Editing a minibinder against an SH3b domain-containing protein

The target is an SH3b domain-containing protein from Bacteroidota.

Target sequence: MGLFDAFKKKVKVKAEEVNPLHGYLKEANLPIENLQVVDVNGTVTVTGIAQDGESAAKVEELLKARGIVSVTNNISIADLSAMNMKFRVATNSSNLNCRKGPSTNDEIVGKFSKDTIVILVQKYNSSWHKVRSEQIEGFCHTDYLESV

Starting minibinder: NDDEGAGESEGERERRRQRRRQQEQRQDEKIRIFIAFLPLVREAAAQGYNDYDAIVEYLERTPEKSRHRRYFREMSRNAYESYMQRRRRQQQQ

Co-folded model of the target and the binder:
């Protein structure tokens, strides 16, 4: 493969709408902006900005289901903190656990008291948001977050 | 190990979930608009437009970006500056 052929591959990759993997991923209707799929030396690399973390992970699952064995997932999860979207901790009287990851099995790294105001940093899925205060940042269960 | 549900009935929890879902539906379009804007910020920065006022100037001089101008109006100067400050801190850590 000479330099001229490598250039042709780059140009072809830049015209993403003809890539069959791109079409395959677009059919899943995932909330990912600027989704791009490239084959770099036998590794499929995906990029984009996902609305939530679960959607970013789903892309890798879909590629593996298609038989792609080497996947580099460079999809970023949108940092929503600039939108200044706030939640009130809406526990009845207890503290809300703030966790390292988006599951009840993930380590608790802190707690928020009732009525604490936190800022949305990232969505993961319908059950888990990454939020922050001045002191701590982590995942909280959305059943106990109320938009303000 | 997890006490955030203490003292709350299932009925109260279900009503809270329903209110949250309604609010999230209204918020999803705003989030989609914000996310569609992020690649534009990167594109403008590549052209040398690195702050809010510079990005406004870039969009005003680039007629094919009219849809992007609408999206940019959803993001305030303070929101943009906070986002960029947070990114700079993350890159330095």
């Amino acid at each position: 493969m000479g330099l001229f052929d490598a250039f042709k591959k780059k140009v072809k990759v830049k015209a993403e709408e003809v890539n069959p993997l791109h079409g395959y991923l677009k059919e899943a209707n995932l909330p990912i902006e600027n989704l791009q799929v490239v084959d770099v030396n036998g590794t499929v690399t995906v990029t984009g900005i996902a609305q939530d973390g679960e959607s970013a992970a789903k892309v890798e699952e879909l590629l593996k289901a298609r038989g792609i064995v080497s996947v580099t997932n460079n999809i970023s999860i949108a940092d929503l903190s600039a939108m200044n979207m706030k939640f009130r901790v809406a526990t009845n009287s207890s503290n809300l656990n703030c966790r390292k990851g988006p599951s009840t099995n993930d380590e608790i790294v802190g707690k928020f008291s009732k009525d604490t105001i936190v800022i949305l940093v990232q969505k993961y899925n319908s059950s888990w948001h990454k939020v922050r205060s001045e002191q701590i940042e982590g995942f909280c269960h959305t059943d106990y977050l109320e938009s303000v | 190990n997890d006490d955030e549900g203490a003292g709350e009935s299932e009925g109260e929890r279900e009503r809270r979930r329903q209110r949250r879902r309604q609010q999230e539906q209204r918020q999803d379009e705003k989030i989609r608009i914000f996310i569609a804007f992020l690649p534009l910020v990167r594109e403008a920065a590549a052209q040398g437009y690195n702050d809010y006022d510079a990005i406004v100037e870039y969009l005003e001089r680039t007629p094919e970006k009219s849809r992007h101008r609408r999206y940019f109006r959803e993001m305030s100067r303070n929101a943009y500056e906070s986002y960029m400050q947070r990114r700079r801190r993350q890159q330095q850590q």

All structures here are computed, and every verdict on binding rests on a predicted interface score rather than a measurement.

Design 1. The edits to the starting binder, our first incumbent, are E4->Q, G5->T and F34->I. In the opening loop, E4 lies against target L96, N97 and Y144, and G5 grazes Y144. On helix 1, F34 rests on target L80, A82 and M83. The design is inferior by the score. No reliable pose emerges, though branched isoleucine may cover that nonpolar patch less well than a ring.

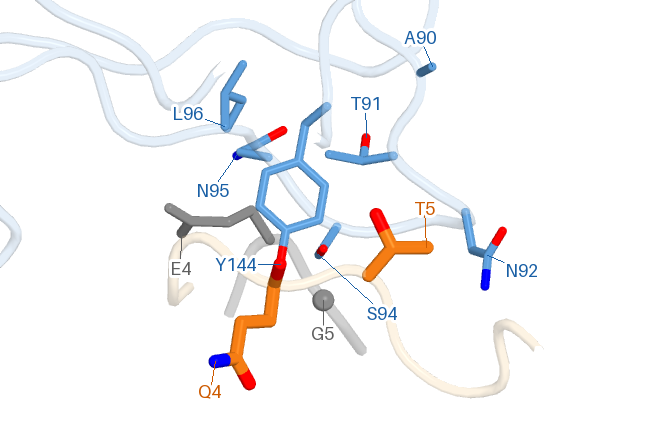
E4->Q and G5->T near target N92, L96 and Y144, with old side chains gray, new ones orange and target residues blue. In every panel, a dashed line is a polar contact in that particular model; some don't hold up in repeat predictions, and the text doesn't count them.

Design 2. Next come I31->S, I35->F and R86->W. On helix 1, I31 contacts target Q51, L80, M83 and M85, and I35 contacts I49, Q51, A78 and L80. On helix 4, R86 forms salt bridges with target D79 and E137. The score is about level, so the incumbent stays. In a shifted pose, S31 hydrogen-bonds to target K123, F35 meets Q51 and A78, and W86 reaches I49 and S76. New contacts may offset the lost ones.

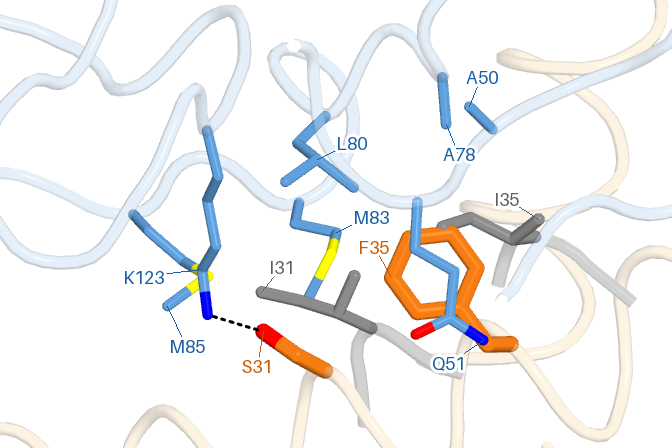
I35->F and I31->S near target Q51, A78, L80 and K123.

Design 3. E4->D shortens the loop residue lying on target L96, N97 and Y144, and R17->M removes a helix 1 salt bridge to target D143. The design ties with the incumbent and is set aside. The pose moves, D4's backbone bonds to target N92, and M17 finds no lasting partner. That salt bridge appears dispensable.

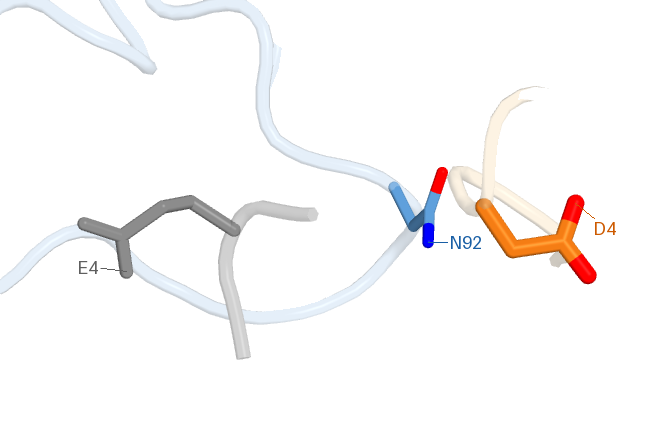
E4->D near target N92, with the old binder overlaid on the new pose.

Design 4. This one combines D2->E, K30->L and F34->I. D2 has no regular partner, K30 brushes target M83, and F34 covers target L80, A82 and M83. By the score, it is inferior. The binder cannot be placed confidently. Both designs carrying I34 have this problem, suggesting that the ring matters, although neither isolates the edit.

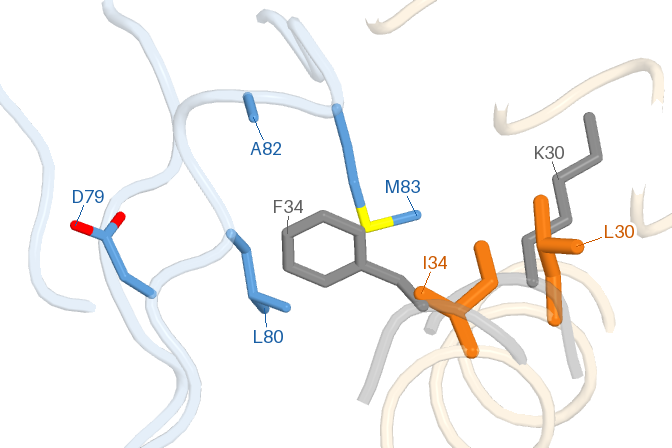
F34->I and K30->L near target L80, A82 and M83.

Design 5. The edits are N1->F, E4->Y and K30->E. N1 and K30 only skim target N97 and M83, respectively, while E4 packs against and hydrogen-bonds to N97. The score hardly moves, and the incumbent remains. All the new side chains make glancing contact, and the shifted pose loses binder R17's bridge to target D143. The loop's original contacts seem to count for little.

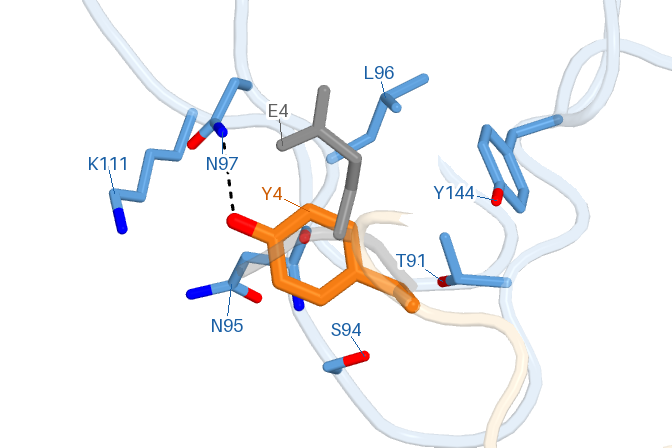
E4->Y near target T91, N97 and Y144.

Design 6. Here the binder takes K30->V, I35->R and Q90->N. K30 and Q90 lie at the fringe, by target M83 and D79, whereas I35 nestles among target I49, Q51, A78 and L80. The result is inferior by the score. There is no dependable pose, perhaps because a long, charged arginine fits poorly in that largely nonpolar site.

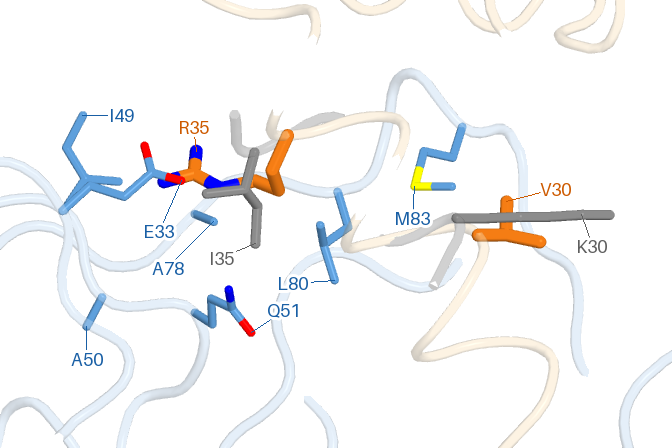
I35->R and K30->V near target I49, Q51, L80 and M83.

Design 7. F34->Y adds a hydroxyl to the ring on target L80, A82 and M83, and M75->Q changes a helix 4 residue with no stable target contact. The design is superior by the score and becomes the incumbent. Y34 keeps L80 and M83 as the pose shifts, and Q75 stays uninvolved. Tyrosine may suit a patch bordered by the target's acidic D79, but the contacts do not clearly explain the gain.

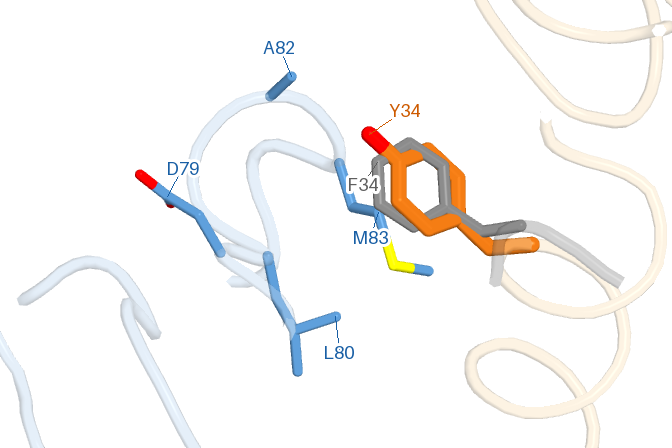
F34->Y near target D79, L80 and M83.

Design 8. Helix 1 receives E12->N, I35->F and L40->W. E12 and L40 graze target N92 and M1, while I35 now sits against target E33, I49, Q51 and A78. The score rates this far inferior. No trustworthy pose is found. F35 was tolerated in design 2 alongside a smaller residue 31, so crowding here is possible, as is trouble from bulky W40.

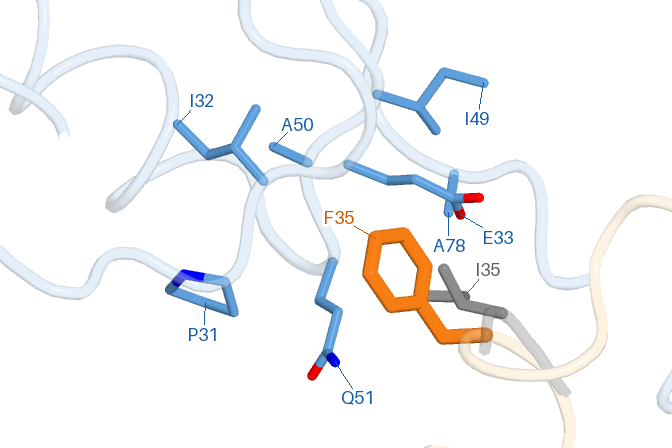
I35->F near target E33, I49, Q51 and A78.

Design 9. The edits are Y34->F, A36->I and H68->Y. Y34 lies on target L80 and M83, A36 just reaches target E33, and loop residue H68 has no consistent partner. This design is inferior by the score. Its placement is uncertain. The result fits a preference for tyrosine at 34, though the other edits could contribute.

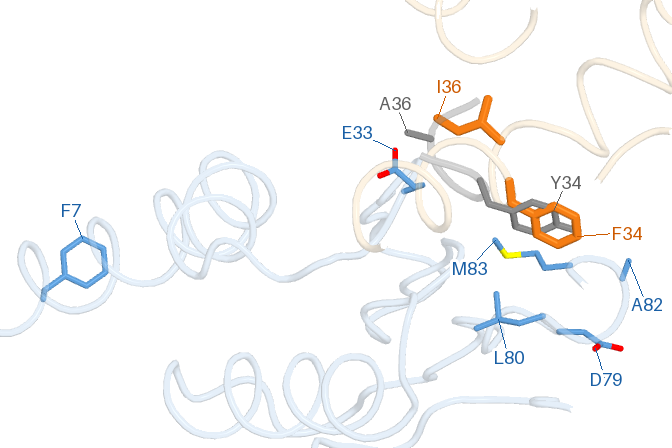
Y34->F and A36->I near target E33, L80 and M83.

Design 10. D3->E and G5->E alter the opening loop, and P39->V alters helix 1. D3 contacts target S94 and N95 and pairs with K111, G5 skims target S94 and Y144, and P39 no longer holds a contact. Superior by the score, this becomes the incumbent. The pose shifts: E3's backbone bonds to target Y144, E5 meets T91, N92 and Y144, and V39 packs against E33, N34 and I49. Valine plausibly adds nonpolar contact and regularizes the helix, but the loop edits may share the credit.

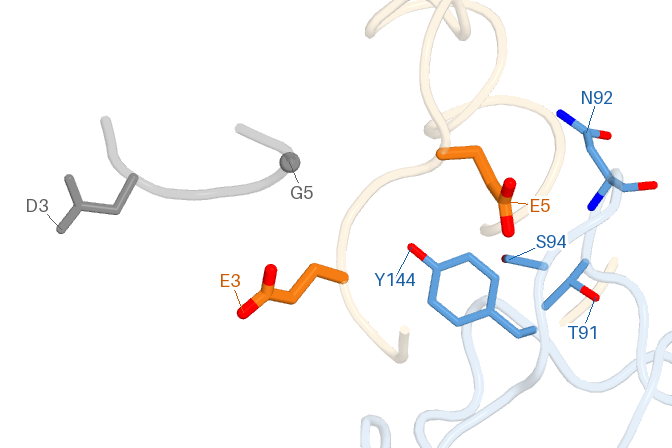
D3->E and G5->E near target T91, N92 and Y144, with the old binder overlaid on the new pose.

Design 11. E3->T and E4->Q neutralize two loop residues whose backbones bond to target Y144. The score is essentially unchanged, and neither edit is kept. T3 bonds to target S94 and N95 and leans on Y144, while Q4 only brushes S94. The loop seems able to trade one set of polar contacts for another.

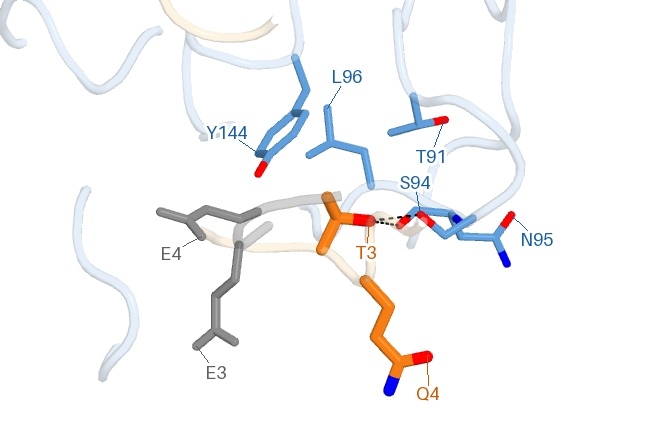
E3->T and E4->Q near target S94, N95 and Y144, with the old binder overlaid on the new pose.

Design 12. Now come D2->E, E4->I and Q23->H. D2 contacts target N97 and pairs with R99, E4's backbone bonds to target Y144, and Q23 on helix 1 grazes target S147. The design scores on a par with the incumbent, which stays. E2 and I4 make only faint contact, but H23 settles on target S147 and binder E3 takes over the R99 bridge. These exchanges in a shifted pose apparently cancel.

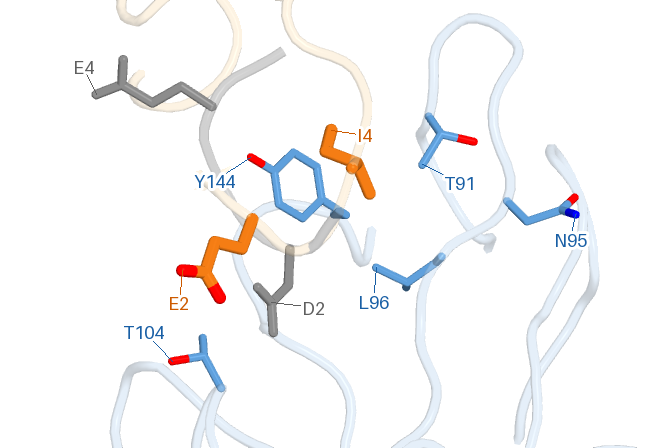
D2->E and E4->I near target T104 and Y144, with the old binder overlaid on the new pose.

Design 13. The edits are G7->N, I35->T and A36->I. G7 and A36 lack steady partners, and I35 contacts target E33, I49, Q51 and A78. The design is far superior by the score and takes over as incumbent. N7 remains free, T35 keeps all but A78, and I36 rests on target E33. Binder Y34 gains a hydrogen bond to the backbone of target D79, and binder R32 meets target Q51. Smaller, more polar threonine may seat the helix better between E33 and Q51. I36 also appeared in design 9, so it guarantees no gain.

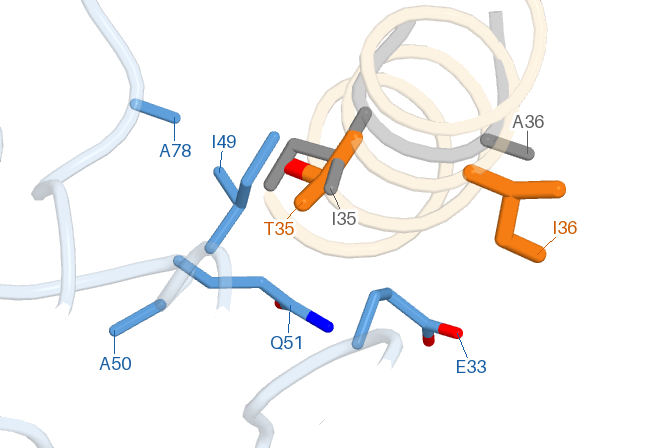
I35->T and A36->I near target E33, I49 and Q51.

Design 14. This design carries E24->Q, I36->F and S82->V. E24 skims target S126, I36 rests on target E33, and S82 on helix 4 brushes target D79 and A82. It proves far inferior by the score. Q24 gains a bond to the S126 backbone and V82 stays peripheral, but F36 nearly loses E33 and binder Y34 stops packing against D79. Looser packing may contribute, though these changes seem small for such a drop.

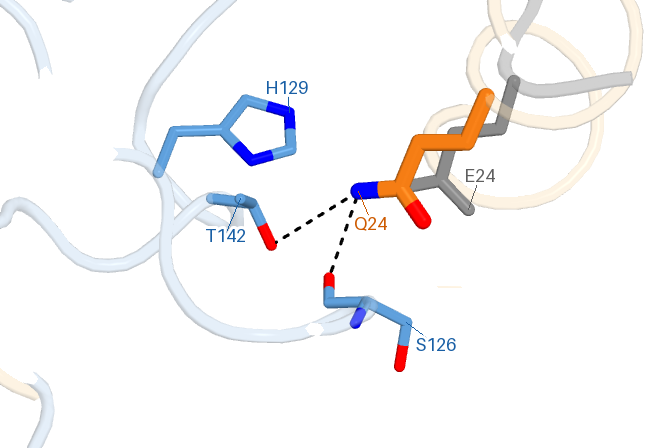
E24->Q near target S126, H129 and T142.

Design 15. The edits are D2->E, R20->Q and I31->V. D2's backbone bonds to target Y144. R20 on helix 1 lies on target T142 and pairs with D143, and I31 spans target Q51, L80, M83, M85 and K123. By the score, the result is far inferior. E2 keeps its bond, but Q20 loses the salt bridge, V31 retains only Q51 and L80, and binder Y34 lets go of target D79. The lost charge pair and reduced packing are the likely costs.

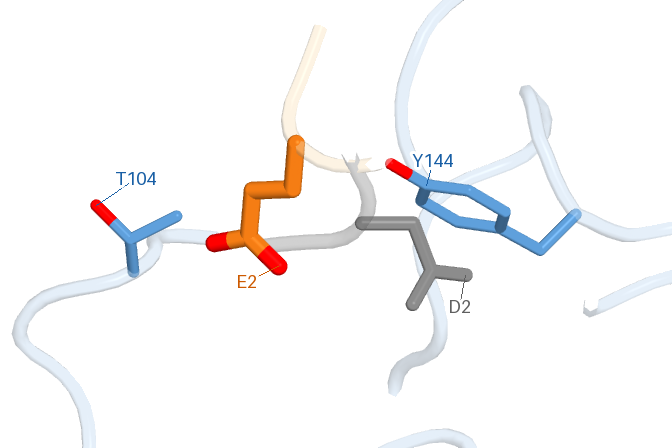
D2->E near target T104 and Y144, with the old binder overlaid on the new pose.

Design 16. R20->H, E24->K and I31->V change the partner of target D143, the residue skimming target S126, and the isoleucine reaching target M83 and M85. This too is far inferior by the score. H20 forms no salt bridge, K24 has no lasting contact, and V31 again misses both methionines. Positions 20 and 31 change together here and in design 15, so their effects cannot be separated.

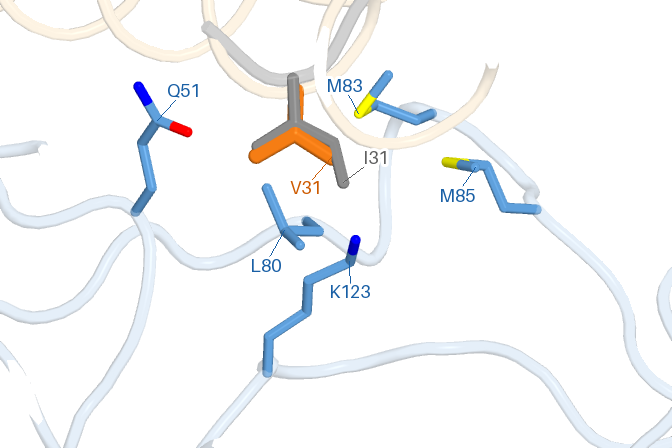
I31->V near target Q51, L80, M83 and M85.

Design 17. The binder takes D2->N, R32->L and N78->D. D2's backbone bonds to target Y144, R32 lies along target Q51, and N78 on helix 4 contacts target A82 and M83. The score places it far below the incumbent. N2 and D78 disengage, L32 moves to target E33, and the shifted pose loses binder Y34's bond to target D79. A negative charge at 78 may be unwelcome beside that nonpolar patch, and losing R32's positive charge near acidic E33 may also hurt.

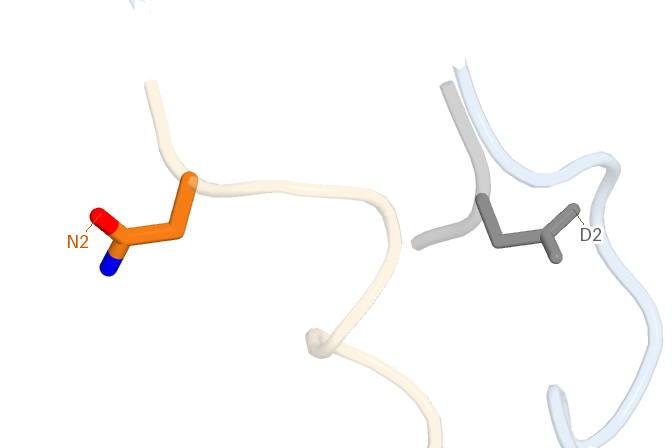
D2->N, with the old binder overlaid on the new pose and no target residue close enough to draw.

Design 18. The edits are T35->H, N78->Y and Q85->H. T35 contacts target E33, I49 and Q51, N78 contacts target A82 and M83, and Q85 on helix 4 grazes target S81. The design is inferior by the score. H35 adds a bond to the I49 backbone, Y78 keeps its partners, and H85 stays marginal. However, binder R32, I36 and L38 lose packing contacts, suggesting that the larger histidine displaces its neighbors.

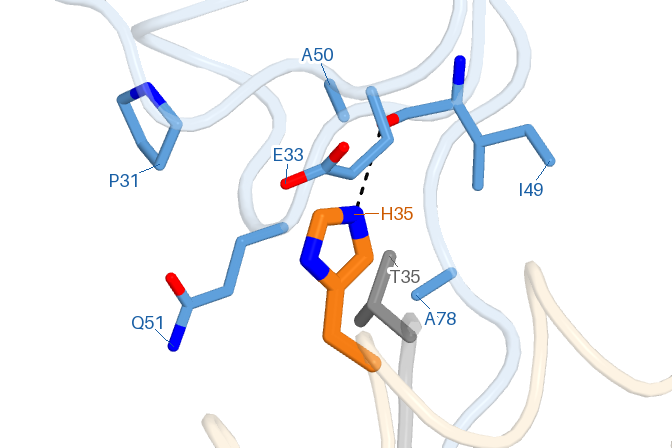
T35->H near target E33, I49, A50 and Q51.

The best overall is design 13, far superior to the start by the score and with a confidently predicted interface. It carries D3->E, G5->E, G7->N, F34->Y, I35->T, A36->I, P39->V and M75->Q.

Final sequence: NDEEEANESEGERERRRQRRRQQEQRQDEKIRIYTIFLVLVREAAAQGYNDYDAIVEYLERTPEKSRHRRYFREQSRNAYESYMQRRRRQQQQ

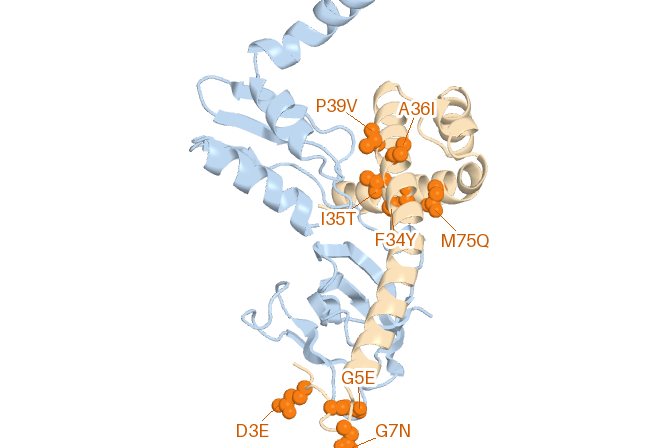
The whole final complex, with the target pale blue, the binder pale orange and side chains that differ from the start as orange spheres.

The predictions favor a binder whose helix 1 carries most of the interface. They favor isoleucine at 31, reaching target L80, M83 and M85, and tyrosine at 34, covering L80 and M83 while bonding to the D79 backbone. Around target E33, I49 and Q51, they favor compact threonine at 35, aliphatic residues at 36, 38 and 39, and arginine at 32. Binder R20 and D28 supply salt bridges to target D143 and K123, and neutral N78 on helix 4 borders target A82 and M83. The opening loop tolerates many substitutions.

Since edits came in groups, the cautions are inferences. In this pose, the predictions argue against losing the ring at 34, placing bulky or charged residues at 35, putting a ring at 36 or an acid at 78, and shortening I31 while removing R20.